# Mutations in a minibinder against a Treponema putidum outer membrane efflux protein

The binder covered a helical surface of an outer membrane efflux protein from Treponema putidum, possibly a single domain of it. Leucines and isoleucines ran along this surface among polar and charged side chains. All structures and binding outcomes described here were computed, not measured.

Target sequence: MLLLQAIQIRNNLKMLDEQIKNANSKIEALKLRNLEAESMYSSGYISEVECSLQKLELQEAELAYTSLRLSKIIYYLQFYNKKQL

Starting binder, the first lead: DIFEAIKIIIEKAKELLEFSKKPKNEKDLKVVQKEQENLIKELQEIIEELDVEDMSPEEKSEALKLAIQLRDLLHELKKQKKKIRKKVKKNS

In silico complex, binder last:
Amino acid sequence: MLLLQAIQIRNNLKMLDEQIKNANSKIEALKLRNLEAESMYSSGYISEVECSLQKLELQEAELAYTSLRLSKIIYYLQFYNKKQL
Amino acid sequence: DIFEAIKIIIEKAKELLEFSKKPKNEKDLKVVQKEQENLIKELQEIIEELDVEDMSPEEKSEALKLAIQLRDLLHELKKQKKKIRKKVKKNS
Repeated sequence: MLLLQAIQIRNNLKMLDEQIKNANSKIEALKLRNLEAESMYSSGYISEVECSLQKLELQEAELAYTSLRLSKIIYYLQFYNKKQL
Repeated sequence: DIFEAIKIIIEKAKELLEFSKKPKNEKDLKVVQKEQENLIKELQEIIEELDVEDMSPEEKSEALKLAIQLRDLLHELKKQKKKIRKKVKKNS
């Protein structure tokens, strides 16, 4: 029972770390897209609306990443320090 | 005090969520965007500063409650942001 619980805790942390890594990669990709969109907007190639859509998508990704970081903290507060031997 | 900072962020997030549900004009939408940027910056700084291993049992209990509240608020903000993006996309 304790060994199974410890294995499950470790697996859940690994899964959260994977999700955080993926969310961070998405933010990095969207940051690059936002730099490109800002340049194209300043050059008159795209509209303010098109540039704003890219900004909104980045902001959604930042909320998702931060929410995952909070999920990991919540998991630590609930389970990680509970007899992890 | 880091717990007081978290409580202030929670109140800012609640206000931002309510304001984001009722945008009246484009100026209001830009205010929502800027306020979210500030909120996320402050929250990320607090996350980097948190040290859960140094917390007492009482501090852990409070941190858990506050972190759950914050995560739920961020989920709702993301839902509102997604609704705004879909509406903007439809109108363009």

## Mutant 1

The mutations were p.Glu48Leu/p.Leu70Phe/p.Arg71Ile/p.Ser92Thr. Binder Glu48 had paired with target Arg69, Leu70 had grazed target Leu70, Arg71 had hydrogen-bonded to target Ser71, and Ser92 had touched target Val49. The mutant was predicted to lose much of its affinity. No reliable complex emerged, leaving the cause unresolved.

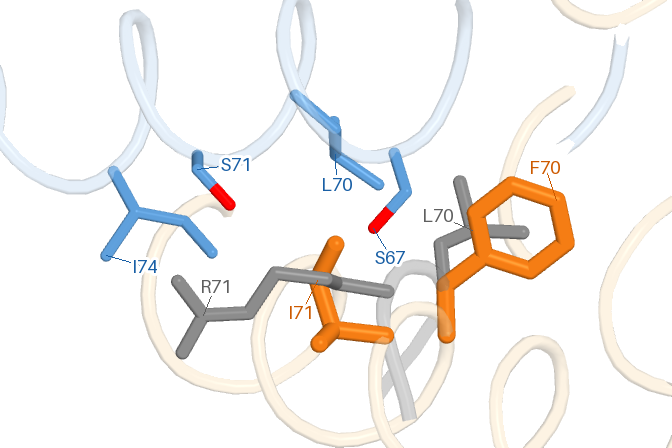
Binder p.Arg71Ile/p.Leu70Phe (old side chains gray, new orange) beside target Ser67, Leu70, Ser71 and Ile74 (blue). These views use one predicted model apiece and draw its polar contacts as dashes; the text follows the consensus of the predictions, so the two can differ.

## Mutant 2

In p.Ala67Ser/p.Arg85Ile, the original alanine had rested on target Ile74, and the arginine had formed a salt bridge with target Glu60. The modelled consequence for complex formation was a loss. Ser67 still met Ile74, while Ile85 gave up the bridge and binder Lys82 took it over. A hydroxyl beside a hydrophobic residue may have been costly, but neither mutation was isolated.

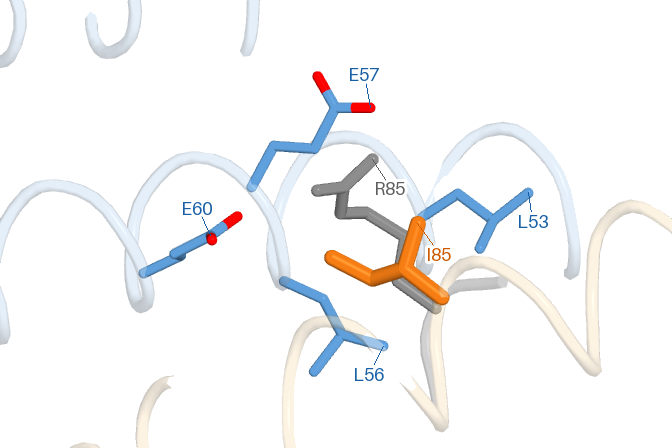
Binder p.Arg85Ile with target Leu53, Leu56, Glu57 and Glu60.

## Mutant 3

Before p.Gln36Leu/p.Leu43Phe/p.Gln44Ser/p.Lys89Arg, the glutamines had hydrogen-bonded to the target's Gln59 backbone and Thr66, respectively. Binder Leu43 had touched target Thr66, and Lys89 had grazed target Leu53. Relative to the current lead, the set was predicted to be strongly detrimental. Both hydrogen bonds disappeared and Phe43 reached target Leu70, suggesting lost polar anchoring, crowding, or both.

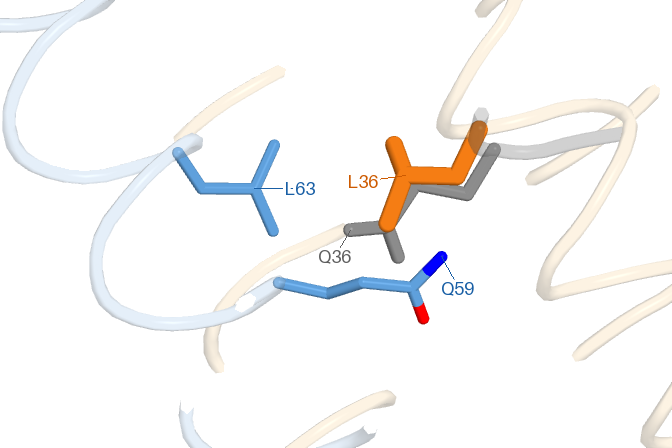
Binder p.Gln36Leu with target Gln59 and Leu63.

## Mutant 4

In p.Lys81Val/p.Ser92Leu, the lysine had contacted target Leu56, Gln59 and Glu60, and the serine target Val49. The pair seemed to help predicted binding and became the current lead. Val81 retained Leu56, Leu92 retained Val49, and binder Leu29 now met Leu56 too. Nonpolar side chains plausibly suited this hydrophobic stretch, although their contributions could not be separated.

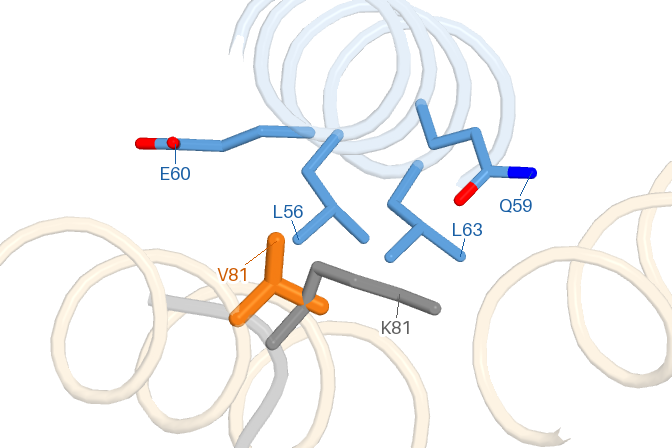
Binder p.Lys81Val with target Leu56, Gln59, Glu60 and Leu63.

## Mutant 5

Next came p.Ile40Thr/p.Leu50Met/p.Leu77Val/p.Arg85Gln. On the target, Ile40 had touched Gln59, Glu62 and Leu63, Leu50 had met Ile73, Leu77 had grazed Leu63, and Arg85 had bridged Glu57 and Glu60. The variant was expected to lose affinity. Met50 kept its partner and Gln85 hydrogen-bonded to Glu60, but Thr40 left Gln59 and Val77 lost contact. Thinner hydrophobic cover around target Leu63 may have contributed.

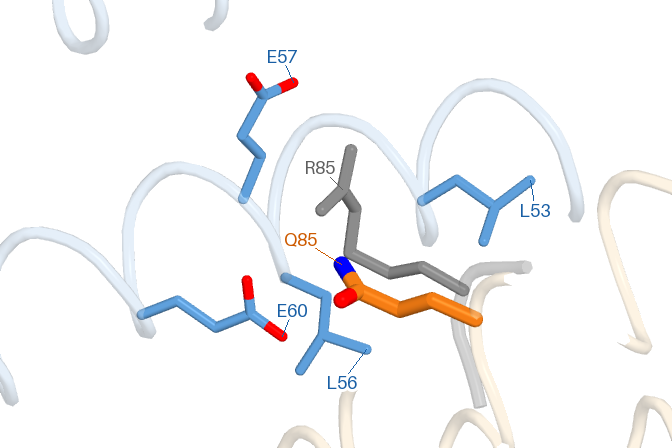
Binder p.Arg85Gln with target Leu53, Leu56, Glu57 and Glu60.

## Mutant 6

Before p.Gln33Arg/p.Ile40Leu/p.Lys78Ala/p.Arg85Ile, binder Gln33 had hydrogen-bonded to target Ser52, Ile40 and Lys78 had flanked target Leu63, and Arg85 had held its salt bridges. The computed effect on complex formation was negligible. Arg33 kept Ser52 despite approaching the like-charged target Lys55, Leu40 preserved its contacts, and Ala78 receded. Binder Lys89 paired with target Glu57, perhaps offsetting the missing arginine.

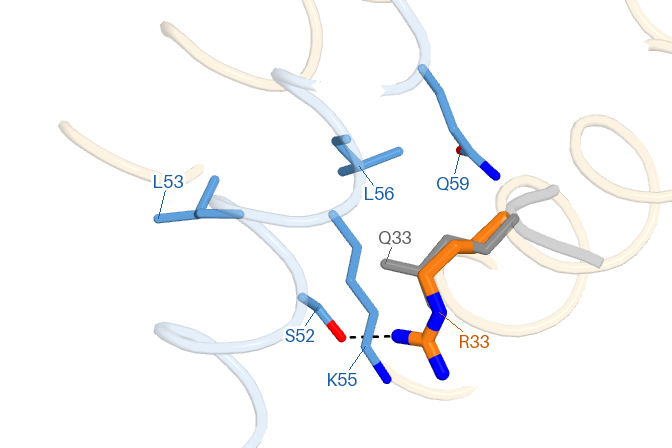
Binder p.Gln33Arg with target Ser52, Leu53, Lys55, Leu56 and Gln59.

## Mutant 7

The residues replaced in p.Leu43Glu/p.Leu64Met/p.Arg71Lys/p.Val88Ala had contacted target Thr66, Ile74, Ser71 and Leu53, respectively, among others. The set was predicted to be neutral relative to the current lead. Glu43 only skimmed Thr66 and Met64 left Ile74, but Lys71 preserved the Ser71 hydrogen bond and Ala88 still reached Leu53. Modest packing losses appeared tolerable.

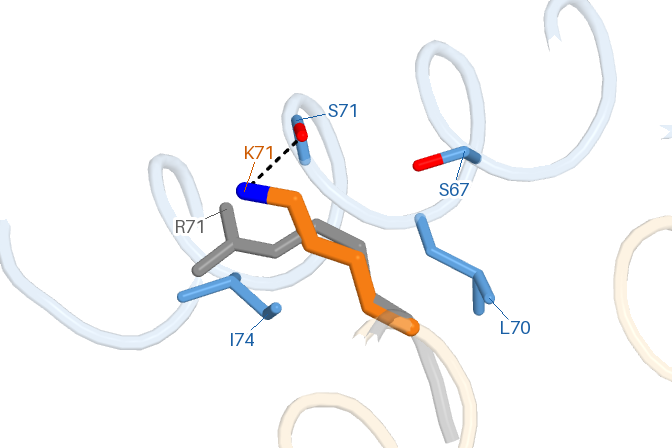
Binder p.Arg71Lys with target Ser67, Leu70, Ser71 and Ile74.

## Mutant 8

In p.Leu43His/p.Arg85Ala/p.Val88Met/p.Lys89Tyr, the leucine had touched target Thr66, and the others had lain near target Leu53, with Arg85 also bridging the glutamates. The combination seemed to hurt predicted binding. His43 and Tyr89 changed little, and Met88 added target Val49 and Ser52. Ala85 made only glancing contact, so losing both packing and charge pairing there was one plausible cause.

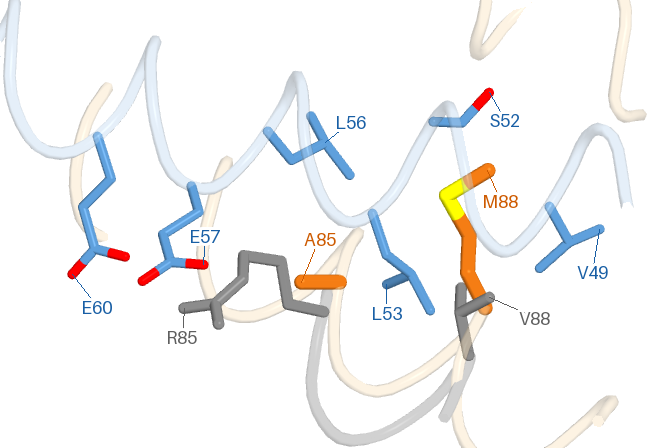
Binder p.Arg85Ala/p.Val88Met with target Val49, Ser52, Leu53, Leu56, Glu57 and Glu60.

## Mutant 9

The residues altered by p.Glu26Gln/p.Gln33Leu/p.Lys60Ile/p.Leu77Ala had met target Val49, Ser52, Leu77 and, faintly, Leu63, respectively. The variant was predicted to keep the current lead's affinity. Leu33 surrendered its hydrogen bonds to Ser52, but Gln26 supplied one, possibly compensating. Ile60 shifted to target Tyr80 and Asn81, and Ala77 rested on Leu63.

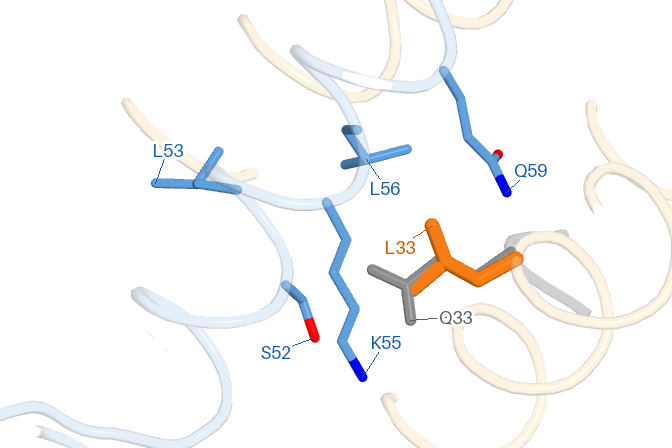
Binder p.Gln33Leu with target Ser52, Leu53, Lys55, Leu56 and Gln59.

## Mutant 10

Before p.Leu16Thr/p.Ala63Val/p.Leu74Ile/p.Arg85Met, binder Leu16 had lain outside the interface, while Ala63 had touched target Leu77, Leu74 target Thr66, and Arg85 the target glutamates. Modelled complex formation showed no real difference. Val63 kept its partner, and Ile74 added target Leu63 and Ser67. Met85 retained packing on target Leu56, while binder Lys82 paired with target Glu60, perhaps replacing the lost charge.

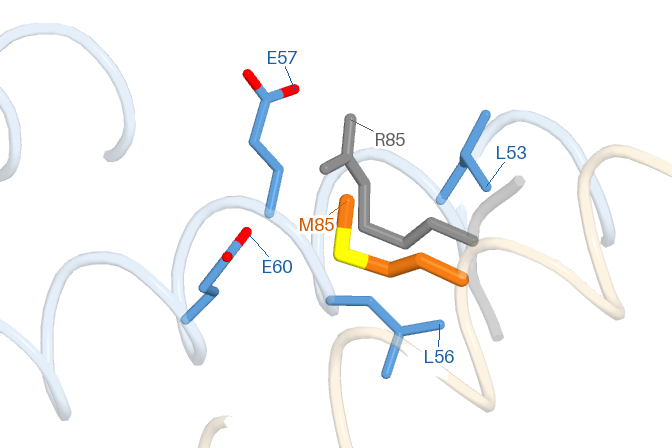
Binder p.Arg85Met with target Leu53, Leu56, Glu57 and Glu60.

## Mutant 11

In p.Leu29Val/p.Arg85Gln, both original residues had leaned on target Leu56, the arginine alongside its salt bridges. The pair was likely neutral for predicted binding. Val29 lost contact, Gln85 kept only Leu56, and binder Lys82 again engaged target Glu60. This suggested that p.Arg85Gln alone did not explain mutant 5.

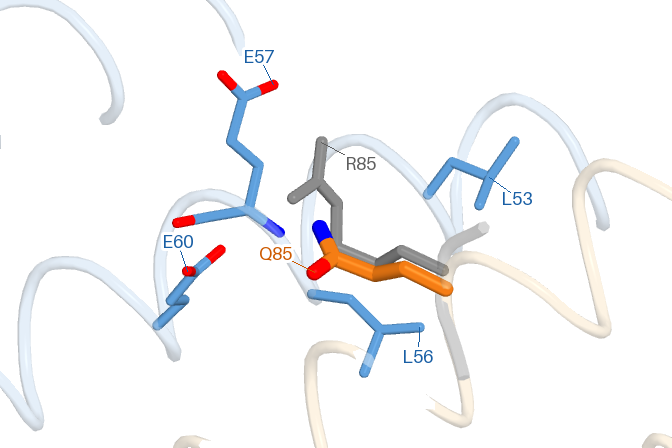
Binder p.Arg85Gln with target Leu53, Leu56, Glu57 and Glu60.

## Mutant 12

Before p.Glu37His/p.Pro57Asp/p.Lys78Glu/p.Lys89Ile, binder Glu37 and Lys89 had brushed target Gln59 and Leu53, respectively. Pro57 had made no lasting contact, and Lys78 had touched target Glu60, Leu63 and Ala64. The mutations seemed not to matter for predicted binding. Ile89 settled against Leu53, and Glu78 kept Leu63 and Ala64. Its repulsion with Glu60 was perhaps softened by binder Lys82 pairing there.

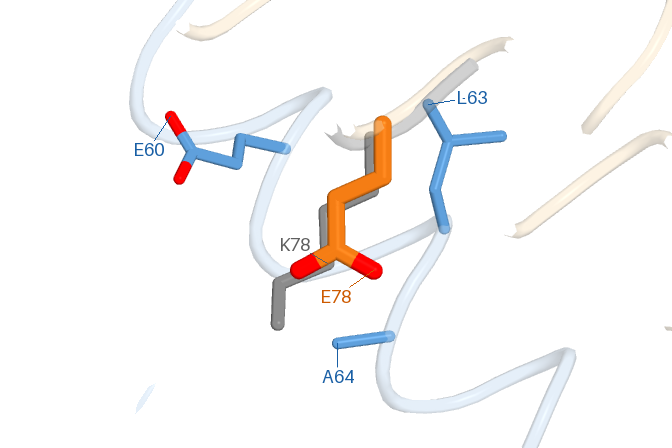
Binder p.Lys78Glu with target Glu60, Leu63 and Ala64.

## Mutant 13

The residues replaced in p.Glu37Tyr/p.Glu48Gln/p.Val52Ala/p.Val88Ser had, in order, grazed target Gln59, paired with target Arg69, and touched target Leu77 and Leu53. The variant was expected to retain the current lead's affinity. Gln48 and Ala52 lost contact, whereas Tyr37 and Ser88 kept theirs. Binder Asp51 took over Arg69, suggesting that either acid could serve.

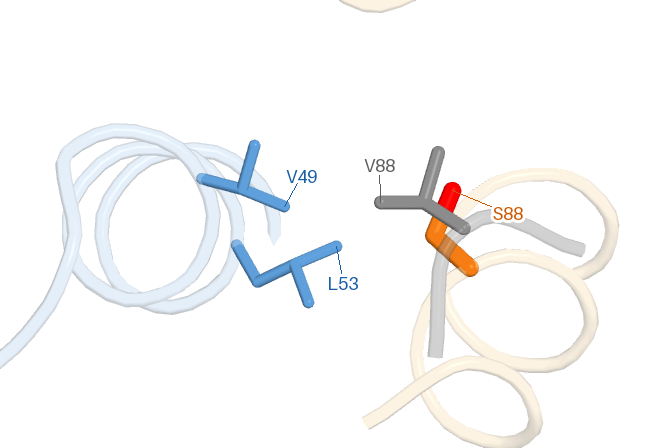
Binder p.Val88Ser with target Val49 and Leu53.

## Mutant 14

Before p.Ala5Lys/p.Gln33Glu/p.Leu74Trp/p.His75Asp, binder Ala5 had lacked steady contacts, Gln33 had hydrogen-bonded to target Ser52 beside Lys55, Leu74 had touched target Thr66, and His75 had skimmed target Ser67. The computed consequence for complex formation was a gain, and this mutant became the current lead.

Trp74 spanned target Leu63 and Thr66, and Asp75 hydrogen-bonded to Ser67. Glu33 kept a hydrogen bond to Ser52 and placed a negative charge by Lys55, while Lys5 stayed away from the target. Broader packing and better polar matching may both have helped, but no mutation could be credited individually.

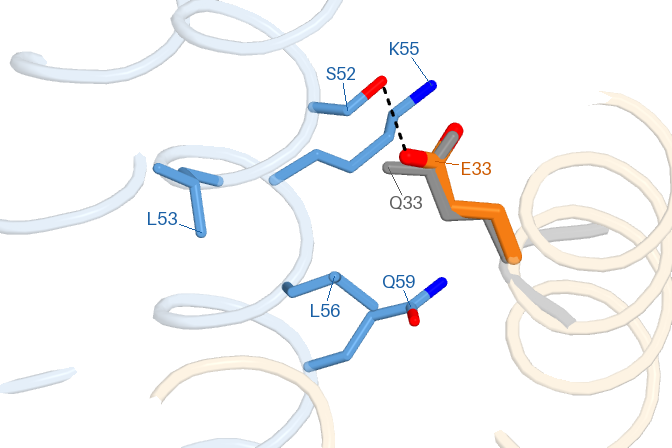
Binder p.Gln33Glu with target Ser52, Leu53, Lys55, Leu56 and Gln59.

## Mutant 15

In p.Gln44Glu/p.Lys60Arg/p.Ile68Leu/p.Arg85Ile, the old residues had, in order, grazed target Thr66, hydrogen-bonded to target Asn81 and Gln84, touched target Ile74, and bridged the target glutamates. The set was predicted to be neutral. Arg60 traded its hydrogen bonds for contact with target Tyr80, and Leu68 kept Ile74. Glu44 hydrogen-bonded to Thr66 and binder Lys89 paired with target Glu57, possibly balancing the losses.

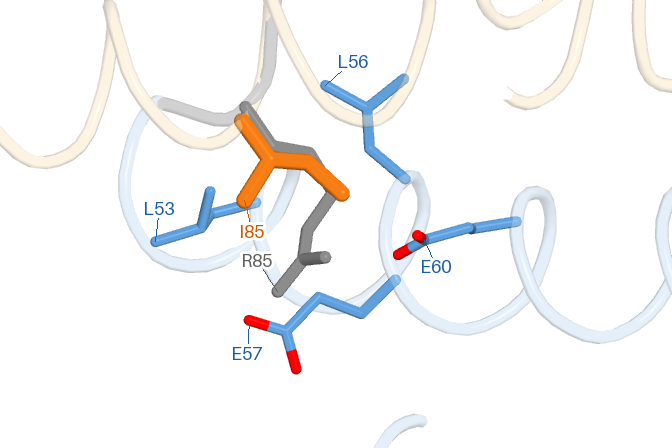
Binder p.Arg85Ile with target Leu53, Leu56, Glu57 and Glu60.

## Mutant 16

Before p.Leu50Tyr/p.Ala67Met, the leucine had brushed target Ile73 and the alanine had rested on target Ile74. The pair seemed to leave predicted binding unchanged. Tyr50 lost contact while Met67 reached both isoleucines, so hydrophobic cover may simply have been redistributed.

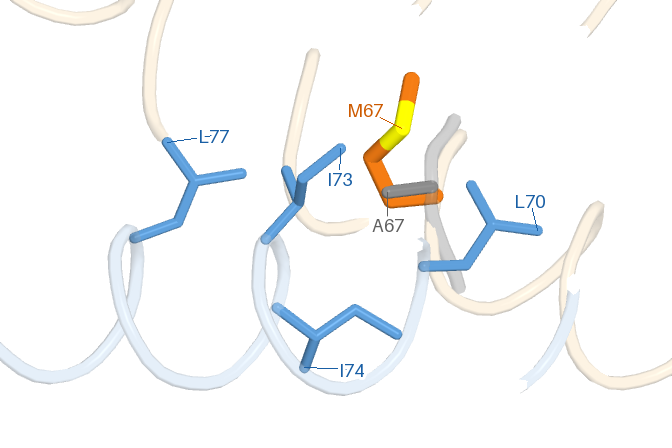
Binder p.Ala67Met with target Leu70, Ile73, Ile74 and Leu77.

## Mutant 17

In p.Ala67Gly/p.Arg85Gln, the alanine had again touched target Ile74, and the arginine had paired with target Glu57 and Glu60. The variant was predicted to keep the current lead's affinity. Gly67 scarcely reached Ile74, Gln85 retained target Leu53 and Leu56, and binder Lys82 bridged to Glu60. Neither original side chain appeared essential here.

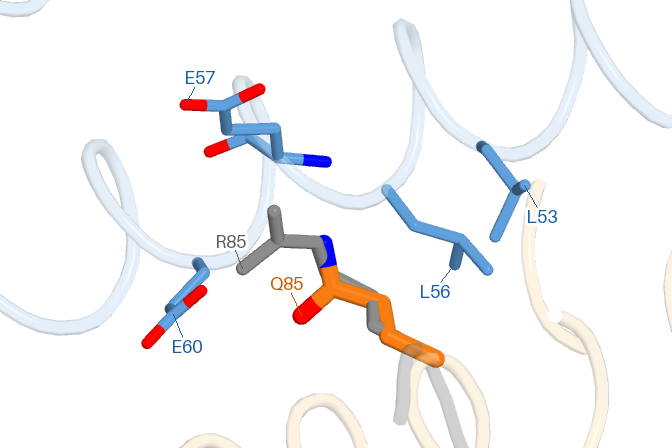
Binder p.Arg85Gln with target Leu53, Leu56, Glu57 and Glu60.

## What the predictions favored

The best design was mutant 14, which carried p.Ala5Lys/p.Gln33Glu/p.Leu74Trp/p.His75Asp/p.Lys81Val/p.Ser92Leu. It was predicted to bind better than the starting binder, with a confidently modelled interface.

Final binder: DIFEKIKIIIEKAKELLEFSKKPKNEKDLKVVEKEQENLIKELQEIIEELDVEDMSPEEKSEALKLAIQLRDLWDELKKQVKKIRKKVKKNL

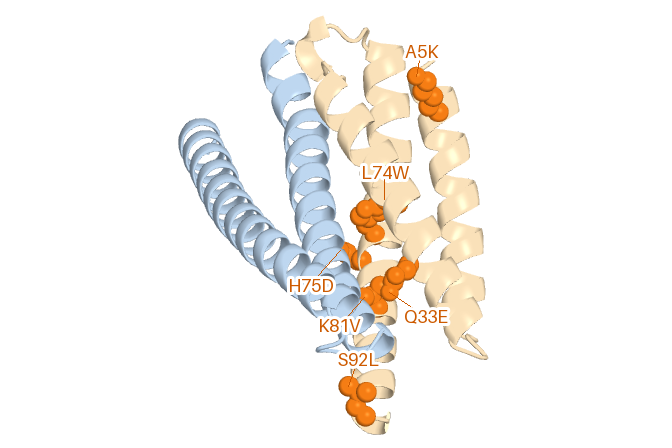
The final complex, with the target pale blue, the binder pale orange and side chains differing from the start as orange spheres.

The predictions favored nonpolar cover along the target's helical face. Binder Val81 lay against target Leu56, Leu92 against Leu53, Ile40 and Trp74 against Leu63, and Ile47, Leu64 and Ile68 over the patch formed by Leu70, Ile73, Ile74 and Leu77.

Polar partners bordered this strip, with binder Glu33 at target Ser52 and Lys55, Gln36 at Gln59, and Asp75 at Ser67. An acid near target Arg69 and a base near Glu57 or Glu60 recurred, though neighboring binder residues could supply them. Position 85 often tolerated isoleucine, methionine or glutamine.

The predictions argued against combining lost hydrogen bonds at binder positions 36 and 44 with added bulk at 43, and against pairing phenylalanine at 70 with isoleucine at 71. Threonine at 40, serine at 67 and alanine at 85 also warranted caution. Each warning came from mutants carrying several mutations, so none was established for a single position.